Q: What surface of the target does this binder cover?

A: It lies across a mostly helical face of a bacterial DUF4411 family protein and the adjoining loops, where hydrophobic side chains sit among polar and charged ones. The binder is a helical miniprotein of 86 residues.

Q: Here is the target sequence: MMLYIFDSGPLIDLFKHYKPEIFPTLWEKFDKLIEEDNLISVKEVYNEISNSTDALGDWSKNNKHLFFQPDIEEYNIILEIFQVKHFQHIIRKQEILEGKPVADPFVIAKAKYLNACVVTTEKYSENGAKVPNICEHFNVKCMNLTHFMKEEKWIF

And here is the starting binder: MDEEYRQLMEEAFGLFEGVDADEDIARIAGFIVLFAASYKRALGDRPTAAERRRKLREAGAEIRRRVPERFKEAFDRLLERLAREQ

Co-folded model of the target and the binder:
């Protein structure tokens, strides 16, 4: 059974496009993956979504156990990401001073450490520094929400 | 984000000024990201100010081992400031 690490994008898209009151079976399958410890996320993703005043924000506060803090070994992986000069571009001083989260390195580091798959809505671009680009560099499995649904055989 | 956080992060970004070696830049970049995330994690659970400061000191101790040697004294002063805010 594959372990998935979700970034914010797939969570946002699920709540935007698949309202729980309309798609209860989808959410039953989602909840089962969480119960079986096959789907997790990280605290930095929680920091990105929990202050929303919508269903996603409420759900995240009721599901804090899904969002893990980094193990100490993951700090070393995060430092390795930043040793690649091109990836240092994800640090934006003004955004950090404003308190905006920088979740991508934590998602990728958790997945690398646990030999898990990142699920993201970000797209690979040549010479880019997006989640798929960093995952490719560090040999971390990475897929989008549609591929995740196919992999888990979500047919509705 | 509060003024304490902004002041601490401005001081942390000050560590980049005068840094020429790519290895040191990478370590300082990692420090900034790890410290900022630890601060935001402390805020996300709505703790008391004292509990928030304790969480930040714990995170800072874990990160200190990765701060370049020539910047450890400055980093320790940042940590001491957090410890003395009562």
């Amino acid at each position: 059974m594959m372990l998935y690490i979700f970034d914010s994008g797939p969570l946002i898209d699920l709540f935007k496009h698949y309202k729980p009151e309309i798609f209860p079976t989808l959410w039953e399958k989602f909840d089962k993956l969480i119960e079986e410890d096959n789907l997790i996320s990280v605290k930095e993703v929680y920091n990105e979504i929990s202050n929303s005043t919508d269903a996603l924000g409420d759900w995240s506060k009721n599901n804090k156990h899904l969002f893990f803090q980094p193990d100490i070994e993951e700090y070393n992986i995060i430092l390795e990401i930043f040793q690649v000069k091109h990836f240092q571009h994800i640090i934006r001083k003004q955004e950090i001073l404003e308190g905006k989260p920088v979740a991508d390195p934590f998602v990728i580091a958790k997945a690398k450490y646990l030999n898990a798959c990142v699920v993201t809505t970000e797209k690979y671009s040549e010479n880019g520094a997006k989640v798929p680009n960093i995952c490719e560099h560090f040999n971390v499995k990475c897929m989008n929400l549609t591929h995740f649904m196919k992999e888990e055989k979500w047919i509705f | 984000m509060d003024e304490e956080y902004r002041q601490l992060m401005e001081e942390a970004f000050g560590l980049f000024e005068g840094v020429d070696a790519d290895e040191d830049i990478a370590r300082i970049a990692g420090f900034i990201v790890l410290f900022a995330a630890s601060y935001k994690r402390a805020l996300g659970d709505r703790p008391t100010a004292a509990e928030r400061r304790r969480k930040l000191r714990e995170a800072g101790a874990e990160i200190r081992r990765r701060v370049p040697e020539r910047f450890k004294e400055a980093f320790d002063r940042l940590l001491e400031r957090l410890a003395r805010e009562q």

How are substitutions judged?

A: Each round compares a variant with the parent, the best design so far. Structures and binding changes alike are computed, and none is measured.

Q: Could you check whether p.Lys40Arg gives the target a stronger partner than the parent?

A: Yes, a stronger partner is predicted. In helix 2, binder Lys40 lies against target Gly99, Lys100 and Pro101 and hydrogen-bonds to the Lys100 backbone. Arginine keeps Pro101, bonds to the Gly99 backbone instead, touches target Asn47 and forms a salt bridge with target Glu44. Its broad guanidinium group seems suited to spanning the loop and the neighbouring helix. This variant becomes the parent.

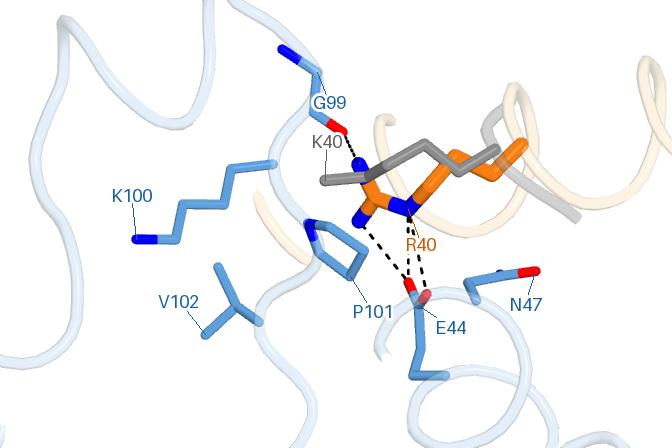
The p.Lys40Arg site, with the old side chain gray, the new one orange, and target residues including Glu44, Asn47, Gly99 and Pro101 blue. Dashes in these pictures mark polar contacts in a single prediction; the text follows the consensus of the predictions, so the two can differ.

Q: Should I expect p.Tyr5Met to boost binding?

A: No, expect a steep decline. Binder Tyr5, in helix 1, rests on target Ile96, Leu97 and Gly99 and hydrogen-bonds to the Ile96 backbone. The variant cannot be placed reliably on the target, plausibly because methionine offers neither the flat ring nor the hydroxyl.

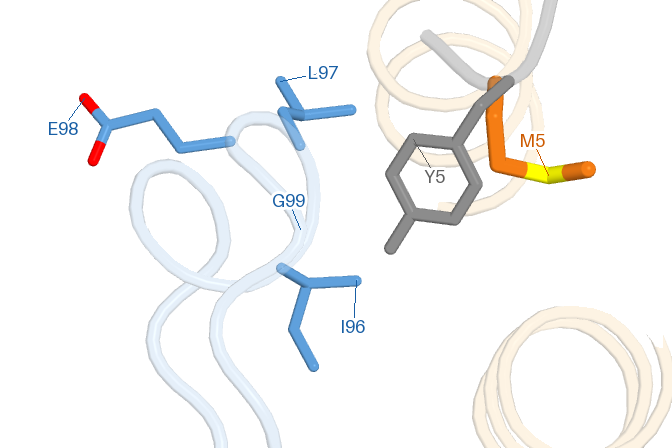
The p.Tyr5Met variant laid onto the parent's pose, beside target Ile96, Leu97 and Gly99.

Q: How does p.Arg41Glu, together with p.Lys72Ala, change affinity?

A: The pair probably raises it. In helix 2, binder Glu41 still touches target Gln69 but lacks the hydrogen bond that arginine makes there. Binder position 72, in helix 4, has no lasting contact before or after. These contacts do not explain the gain. An acid may suit the nearby target Lys43, but neither substitution is tested alone. Both are carried forward.

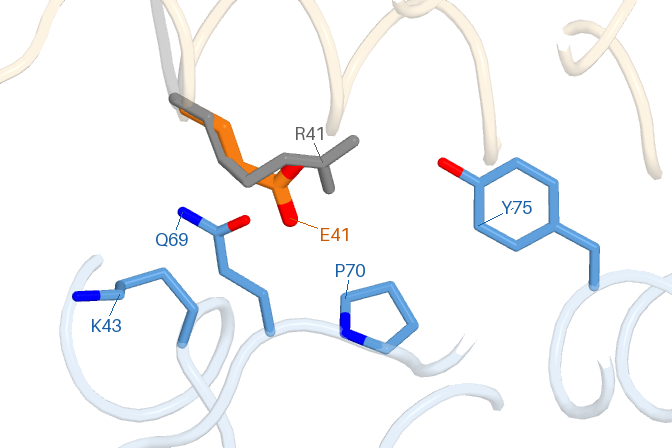
The p.Arg41Glu site with target Lys43, Gln69, Pro70 and Tyr75.

Q: Is the p.Glu62Asp variant a stronger or weaker binder than the parent?

A: Weaker, by prediction. Either acid at this helix 3 position touches target Ile72 and Tyr75, while elsewhere binder Arg40 loses target Asn47. The shorter aspartate may fit less well and shift the binder, though that is an inference.

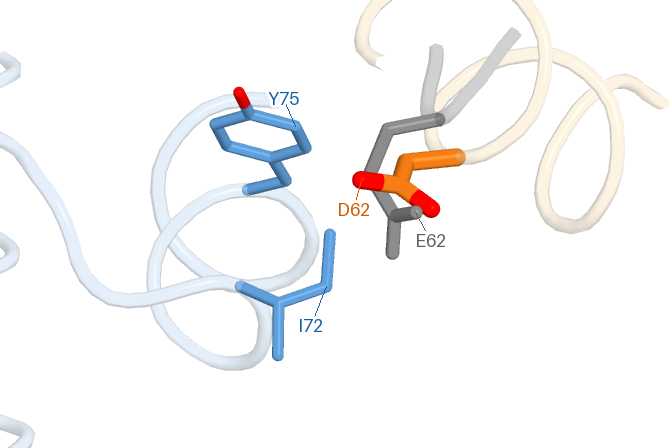
The p.Glu62Asp site with target Ile72 and Tyr75.

Q: Is binding diminished in the p.Ala37Lys variant?

A: Yes, predicted binding is greatly diminished. Binder Ala37, in helix 2, sits against target Glu44 and Phe106. Lysine keeps both and adds a hydrogen bond to target Gln69, but binder Ala29 loses target Ile91, and binder Leu34 loses target Ile78 and Leu79. Binder Glu41 also comes near the like-charged target Glu44. The long side chain appears to disturb the seating of the helix.

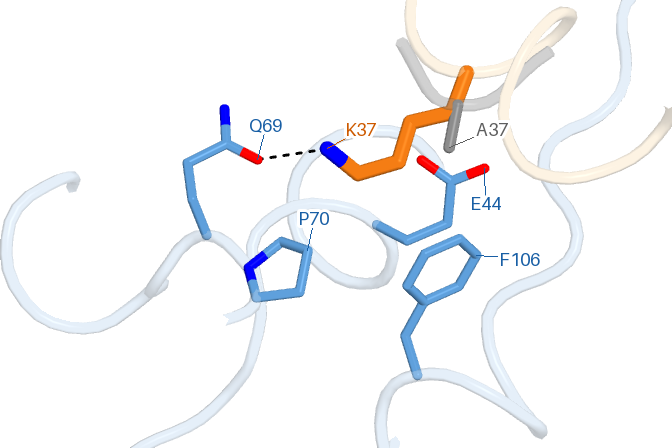
The p.Ala37Lys site with target Glu44, Gln69 and Phe106.

Q: What is the expected outcome of p.Phe31Tyr with p.Ile63Arg?

A: Binding is likely severely impaired relative to the parent. Binder Phe31, in helix 2, touches target Leu79, and binder Ile63, in helix 3, touches target Tyr75. No dependable arrangement emerges for the variant. Both substitutions bring polarity to hydrophobic contacts, so either could be responsible.

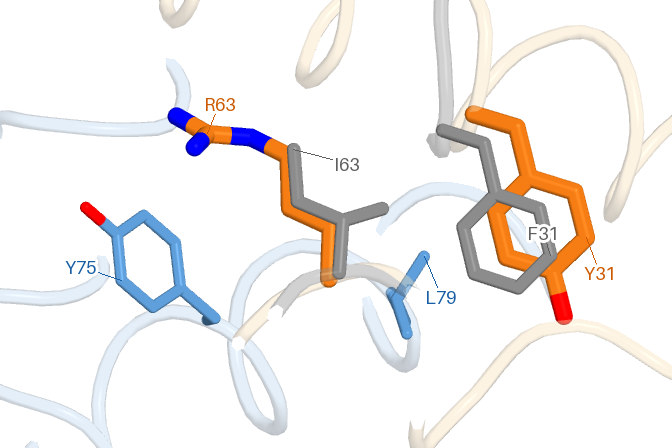
The p.Phe31Tyr and p.Ile63Arg sites with target Tyr75 and Leu79.

Q: Does p.Val33Ser give the target a stronger partner?

A: No, a far weaker one is predicted. Binder Val33, in helix 2, nestles among target Phe82, Ile91 and Phe106. With serine, the binder's position becomes uncertain. A small polar side chain presumably leaves this hydrophobic cluster underfilled and gives up water for little return.

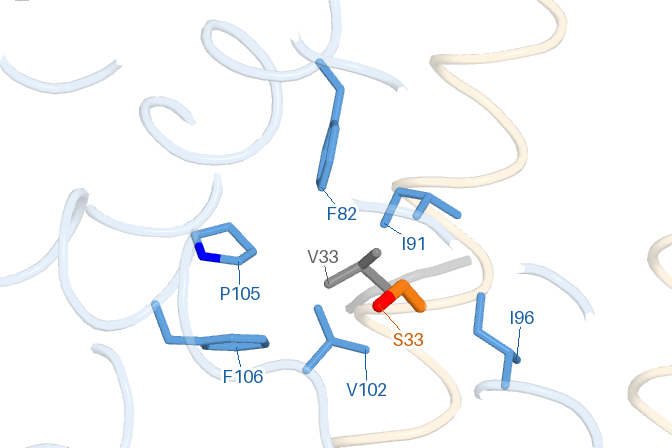
The p.Val33Ser site with target residues including Phe82, Ile91 and Phe106.

Q: Should I expect a boost from p.Arg40Tyr plus p.Glu62Val?

A: No, expect a large decline, with no trustworthy model of the complex. Tyrosine cannot reproduce the salt bridge from binder Arg40 to target Glu44. Valine, shorter and less comfortable in helices, may not match binder Glu62 against target Ile72 and Tyr75. Their effects cannot be separated.

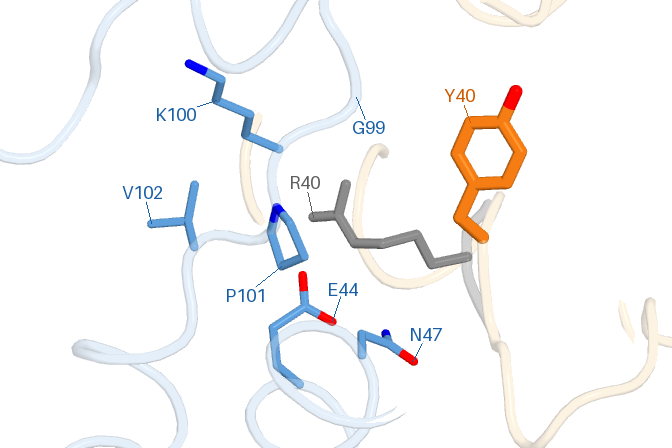
The p.Arg40Tyr site with target residues including Glu44, Asn47 and Pro101.

Q: How does p.Ala37Val change affinity?

A: It probably lowers it sharply. Valine keeps target Phe106 but loses target Glu44, and binder Arg40 loses target Asn47 and Pro101. New contacts elsewhere, with target Val102 and Lys43, do not compensate. As with lysine, the inference is that binder position 37 has little spare room.

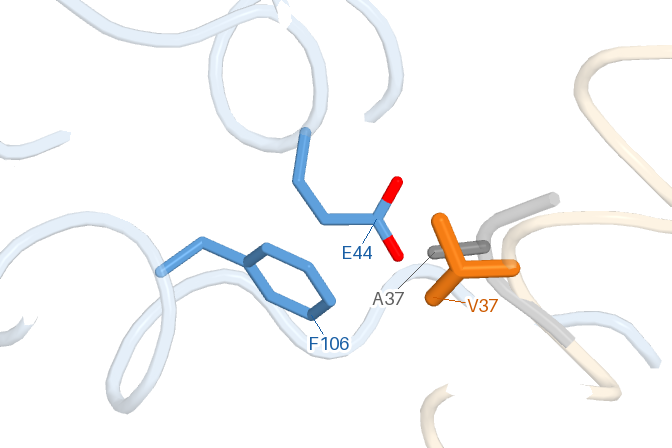
The p.Ala37Val site with target Glu44 and Phe106.

Q: Is the p.Ile25Met variant stronger or weaker than the parent?

A: Neither; it is predicted to be about on par. Binder Ile25, in helix 2, only grazes target Gln88, and methionine makes no persistent contact, so little seems to be at stake. The parent stays.

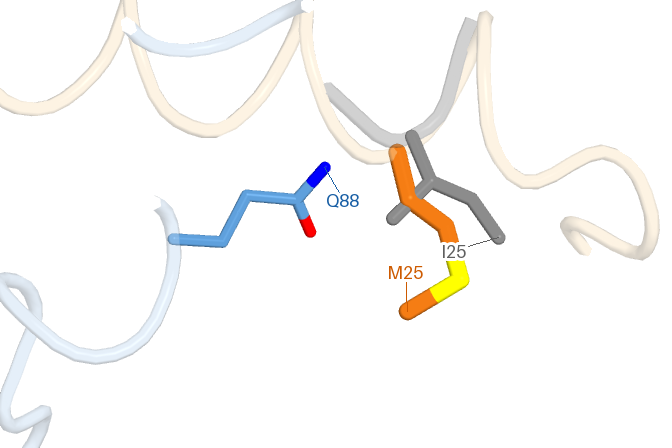
The p.Ile25Met site with target Gln88.

Q: Is binding diminished with p.Gly30Ala?

A: No, modelled binding is enhanced. Binder Gly30, in helix 2, just brushes target Leu79 and Phe82, whereas alanine settles against Leu79. Binder Ala26 gains target Phe82 and binder Arg27 gains target Leu79, while binder Ala29, Phe31 and Leu34 lose target Ile91, Leu79 and Ile78, respectively. The methyl group may fill a small gap and steady the helix. Ala30 joins the parent.

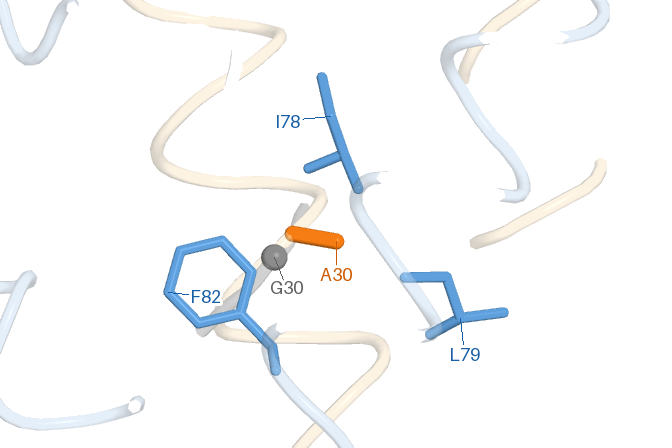
The p.Gly30Ala site with target Ile78, Leu79 and Phe82.

Q: What outcome is expected for p.Ile25Ala?

A: Binding is likely comparable to the parent's. Alanine, like isoleucine, scarcely reaches target Gln88. Binder Phe16 picks up that glutamine, and binder Glu17 forms a salt bridge with target Lys93, without a clear net benefit. The parent keeps Ile25.

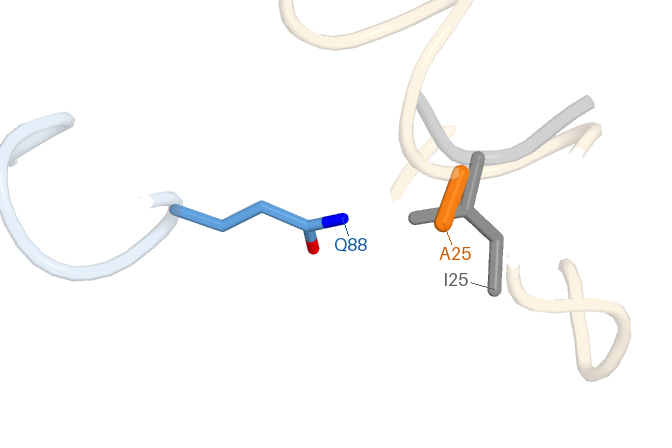
The p.Ile25Ala site with target Gln88.

Q: Could you check whether p.Arg27Ile with p.Arg40Met makes a stronger partner?

A: The prediction is a weaker one. Binder position 27, in helix 2, touches target Leu79 either way. Binder Met40 merely rests on target Gly99, without arginine's backbone hydrogen bond, its Glu44 salt bridge or its contacts with Asn47 and Pro101. Those losses are a plausible cause, although the paired change prevents a firm assignment.

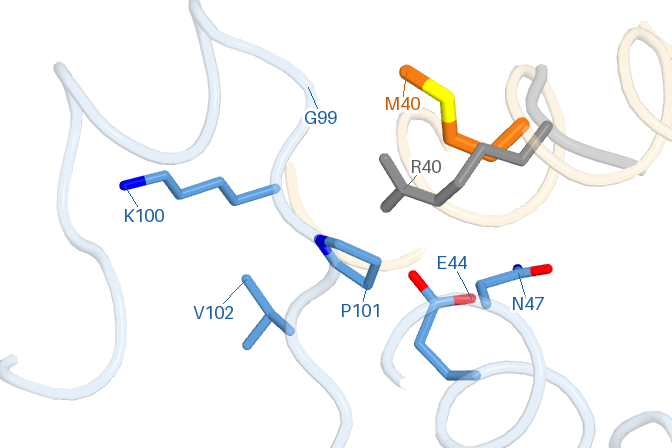
The p.Arg40Met site with target residues including Glu44, Asn47 and Gly99.

Q: Should p.Met1Ser plus p.Arg40Leu boost binding?

A: No, expect a marked decline. The binder's N-terminal Met1 touches target Gly99, the same residue whose backbone bonds to binder Arg40. The variant has no well-defined placement. Leucine cannot make arginine's polar contacts and serine is much smaller than methionine, so both may loosen the hold on this loop.

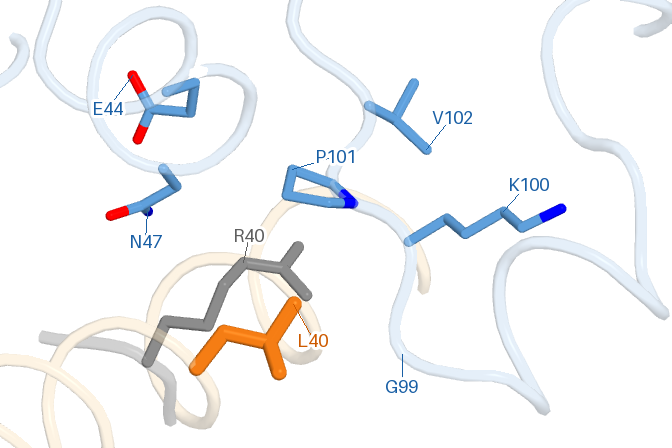
The p.Arg40Leu site with target residues including Glu44, Gly99 and Pro101.

Q: How do p.Arg27Asp and p.Arg40Lys together change affinity?

A: They probably lower it. Binder Asp27 hardly reaches target Leu79, which Arg27 lies against. Binder Lys40 keeps the salt bridge to target Glu44 but loses Asn47, Pro101 and the bond to Gly99. This suggests that charge is only part of what arginine offers at 40, though Asp27 may share the blame.

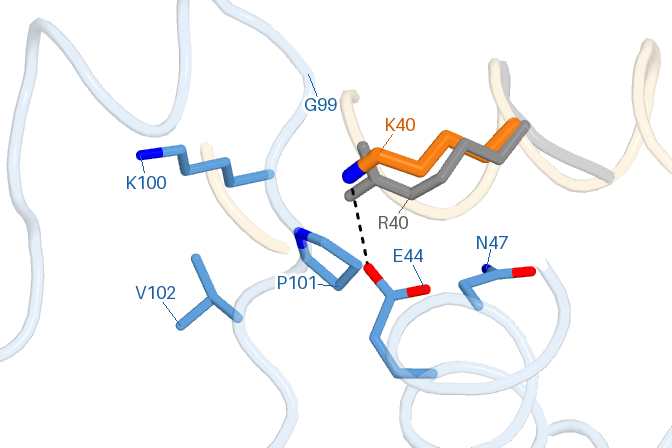
The p.Arg40Lys site with target residues including Glu44, Asn47, Gly99 and Pro101.

Q: Is the p.Phe13Met variant a stronger or weaker binder?

A: Weaker, as computed. Binder Phe13, in helix 1, spans target Ile91, Lys93 and Ile96, while methionine retains only Lys93. The broad ring seems to cover the isoleucines in a way that a slim, flexible chain does not.

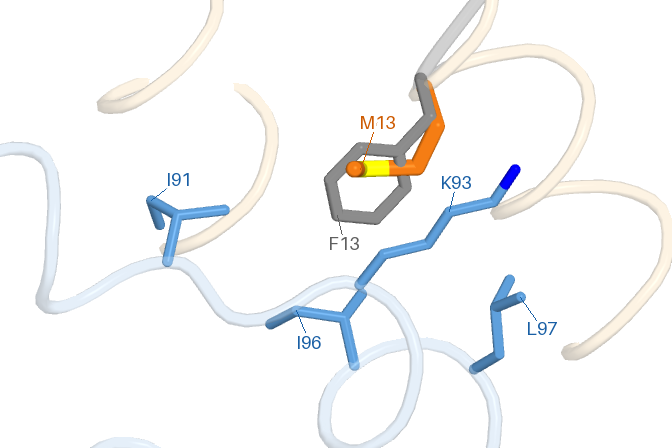
The p.Phe13Met site with target Ile91, Lys93, Ile96 and Leu97.

Q: Is binding diminished in the p.Ala37Glu variant?

A: Yes, it is predicted to fall heavily. Glutamate keeps alanine's contacts with target Glu44 and Phe106 but puts a negative charge beside Glu44. Repulsion may contribute, yet positive, hydrophobic and negative replacements all fare badly here, which points to size as the shared problem.

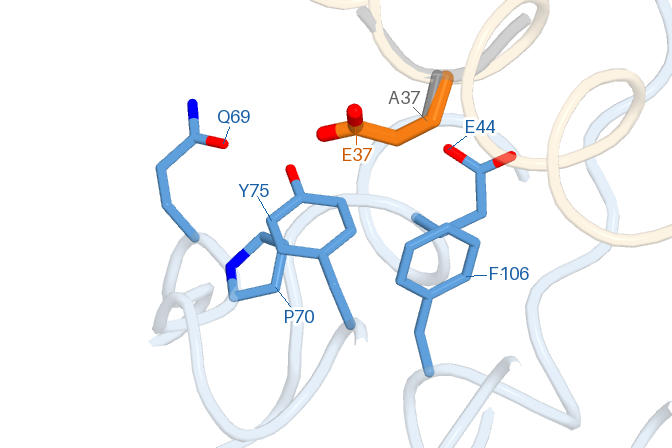
The p.Ala37Glu site with target residues including Glu44, Gln69 and Phe106.

Q: What is the expected outcome of p.Arg66Phe with p.Phe75Tyr?

A: Binding is likely improved. In helix 3, binder Arg66 touches target Tyr75 and hydrogen-bonds to target Asn76. Phenylalanine gives up that bond and lies against target Tyr75 and Leu79. The binder's own position 75, in helix 4, makes no sustained contact with either side chain, and binder Asp45 gains a salt bridge to target Lys64. Better hydrophobic packing by Phe66 is a reasonable explanation, but it is not tested alone. Both substitutions are kept.

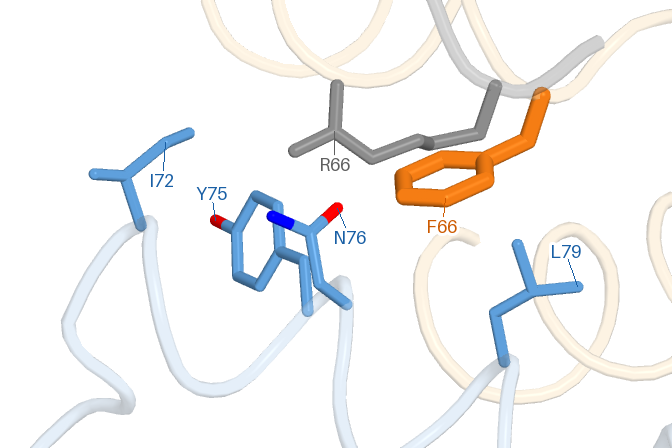
The p.Arg66Phe site with target Ile72, Tyr75, Asn76 and Leu79.

Q: Which design comes out best overall?

A: The one carrying p.Gly30Ala, p.Lys40Arg, p.Arg41Glu, p.Arg66Phe, p.Lys72Ala and p.Phe75Tyr. It is predicted to bind far better than the starting design, and its interface is modelled with confidence.

Its sequence is: MDEEYRQLMEEAFGLFEGVDADEDIARIAAFIVLFAASYREALGDRPTAAERRRKLREAGAEIRRFVPERFAEAYDRLLERLAREQ

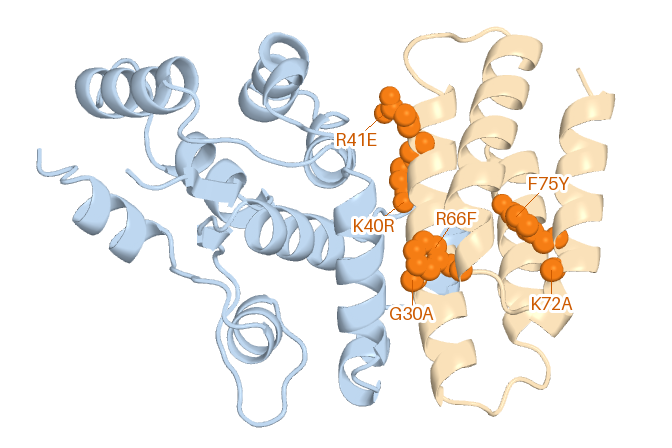
The whole final complex, with the target pale blue, the binder pale orange and the side chains that differ from the start as orange spheres.

Q: What does this target want from a binder?

A: The predictions favor a closely fitting helix 2, with hydrophobic Val33 among target Phe82, Ile91 and Phe106, Ala30 against target Leu79, and a small Ala37 beside target Glu44 and Phe106. They favor arginine at binder position 40, linking target Glu44 to the Gly99 backbone, and aromatic rings at binder positions 5 and 13 around target Ile96.

In helix 3, they prefer glutamate to aspartate at binder position 62. Binder Phe66 against target Tyr75 and Leu79 looks useful, as does binder Glu41, which pairs with target Lys43 in the final model, though each arrives with another substitution. Binder position 25 appears tolerant.

The predictions argue against enlarging the binder's Ala37, making Val33 small and polar, or removing the rings of Tyr5 and Phe13. On the less direct evidence of paired substitutions, they also discourage replacing Arg40 or adding polarity at binder positions 31 and 63 together.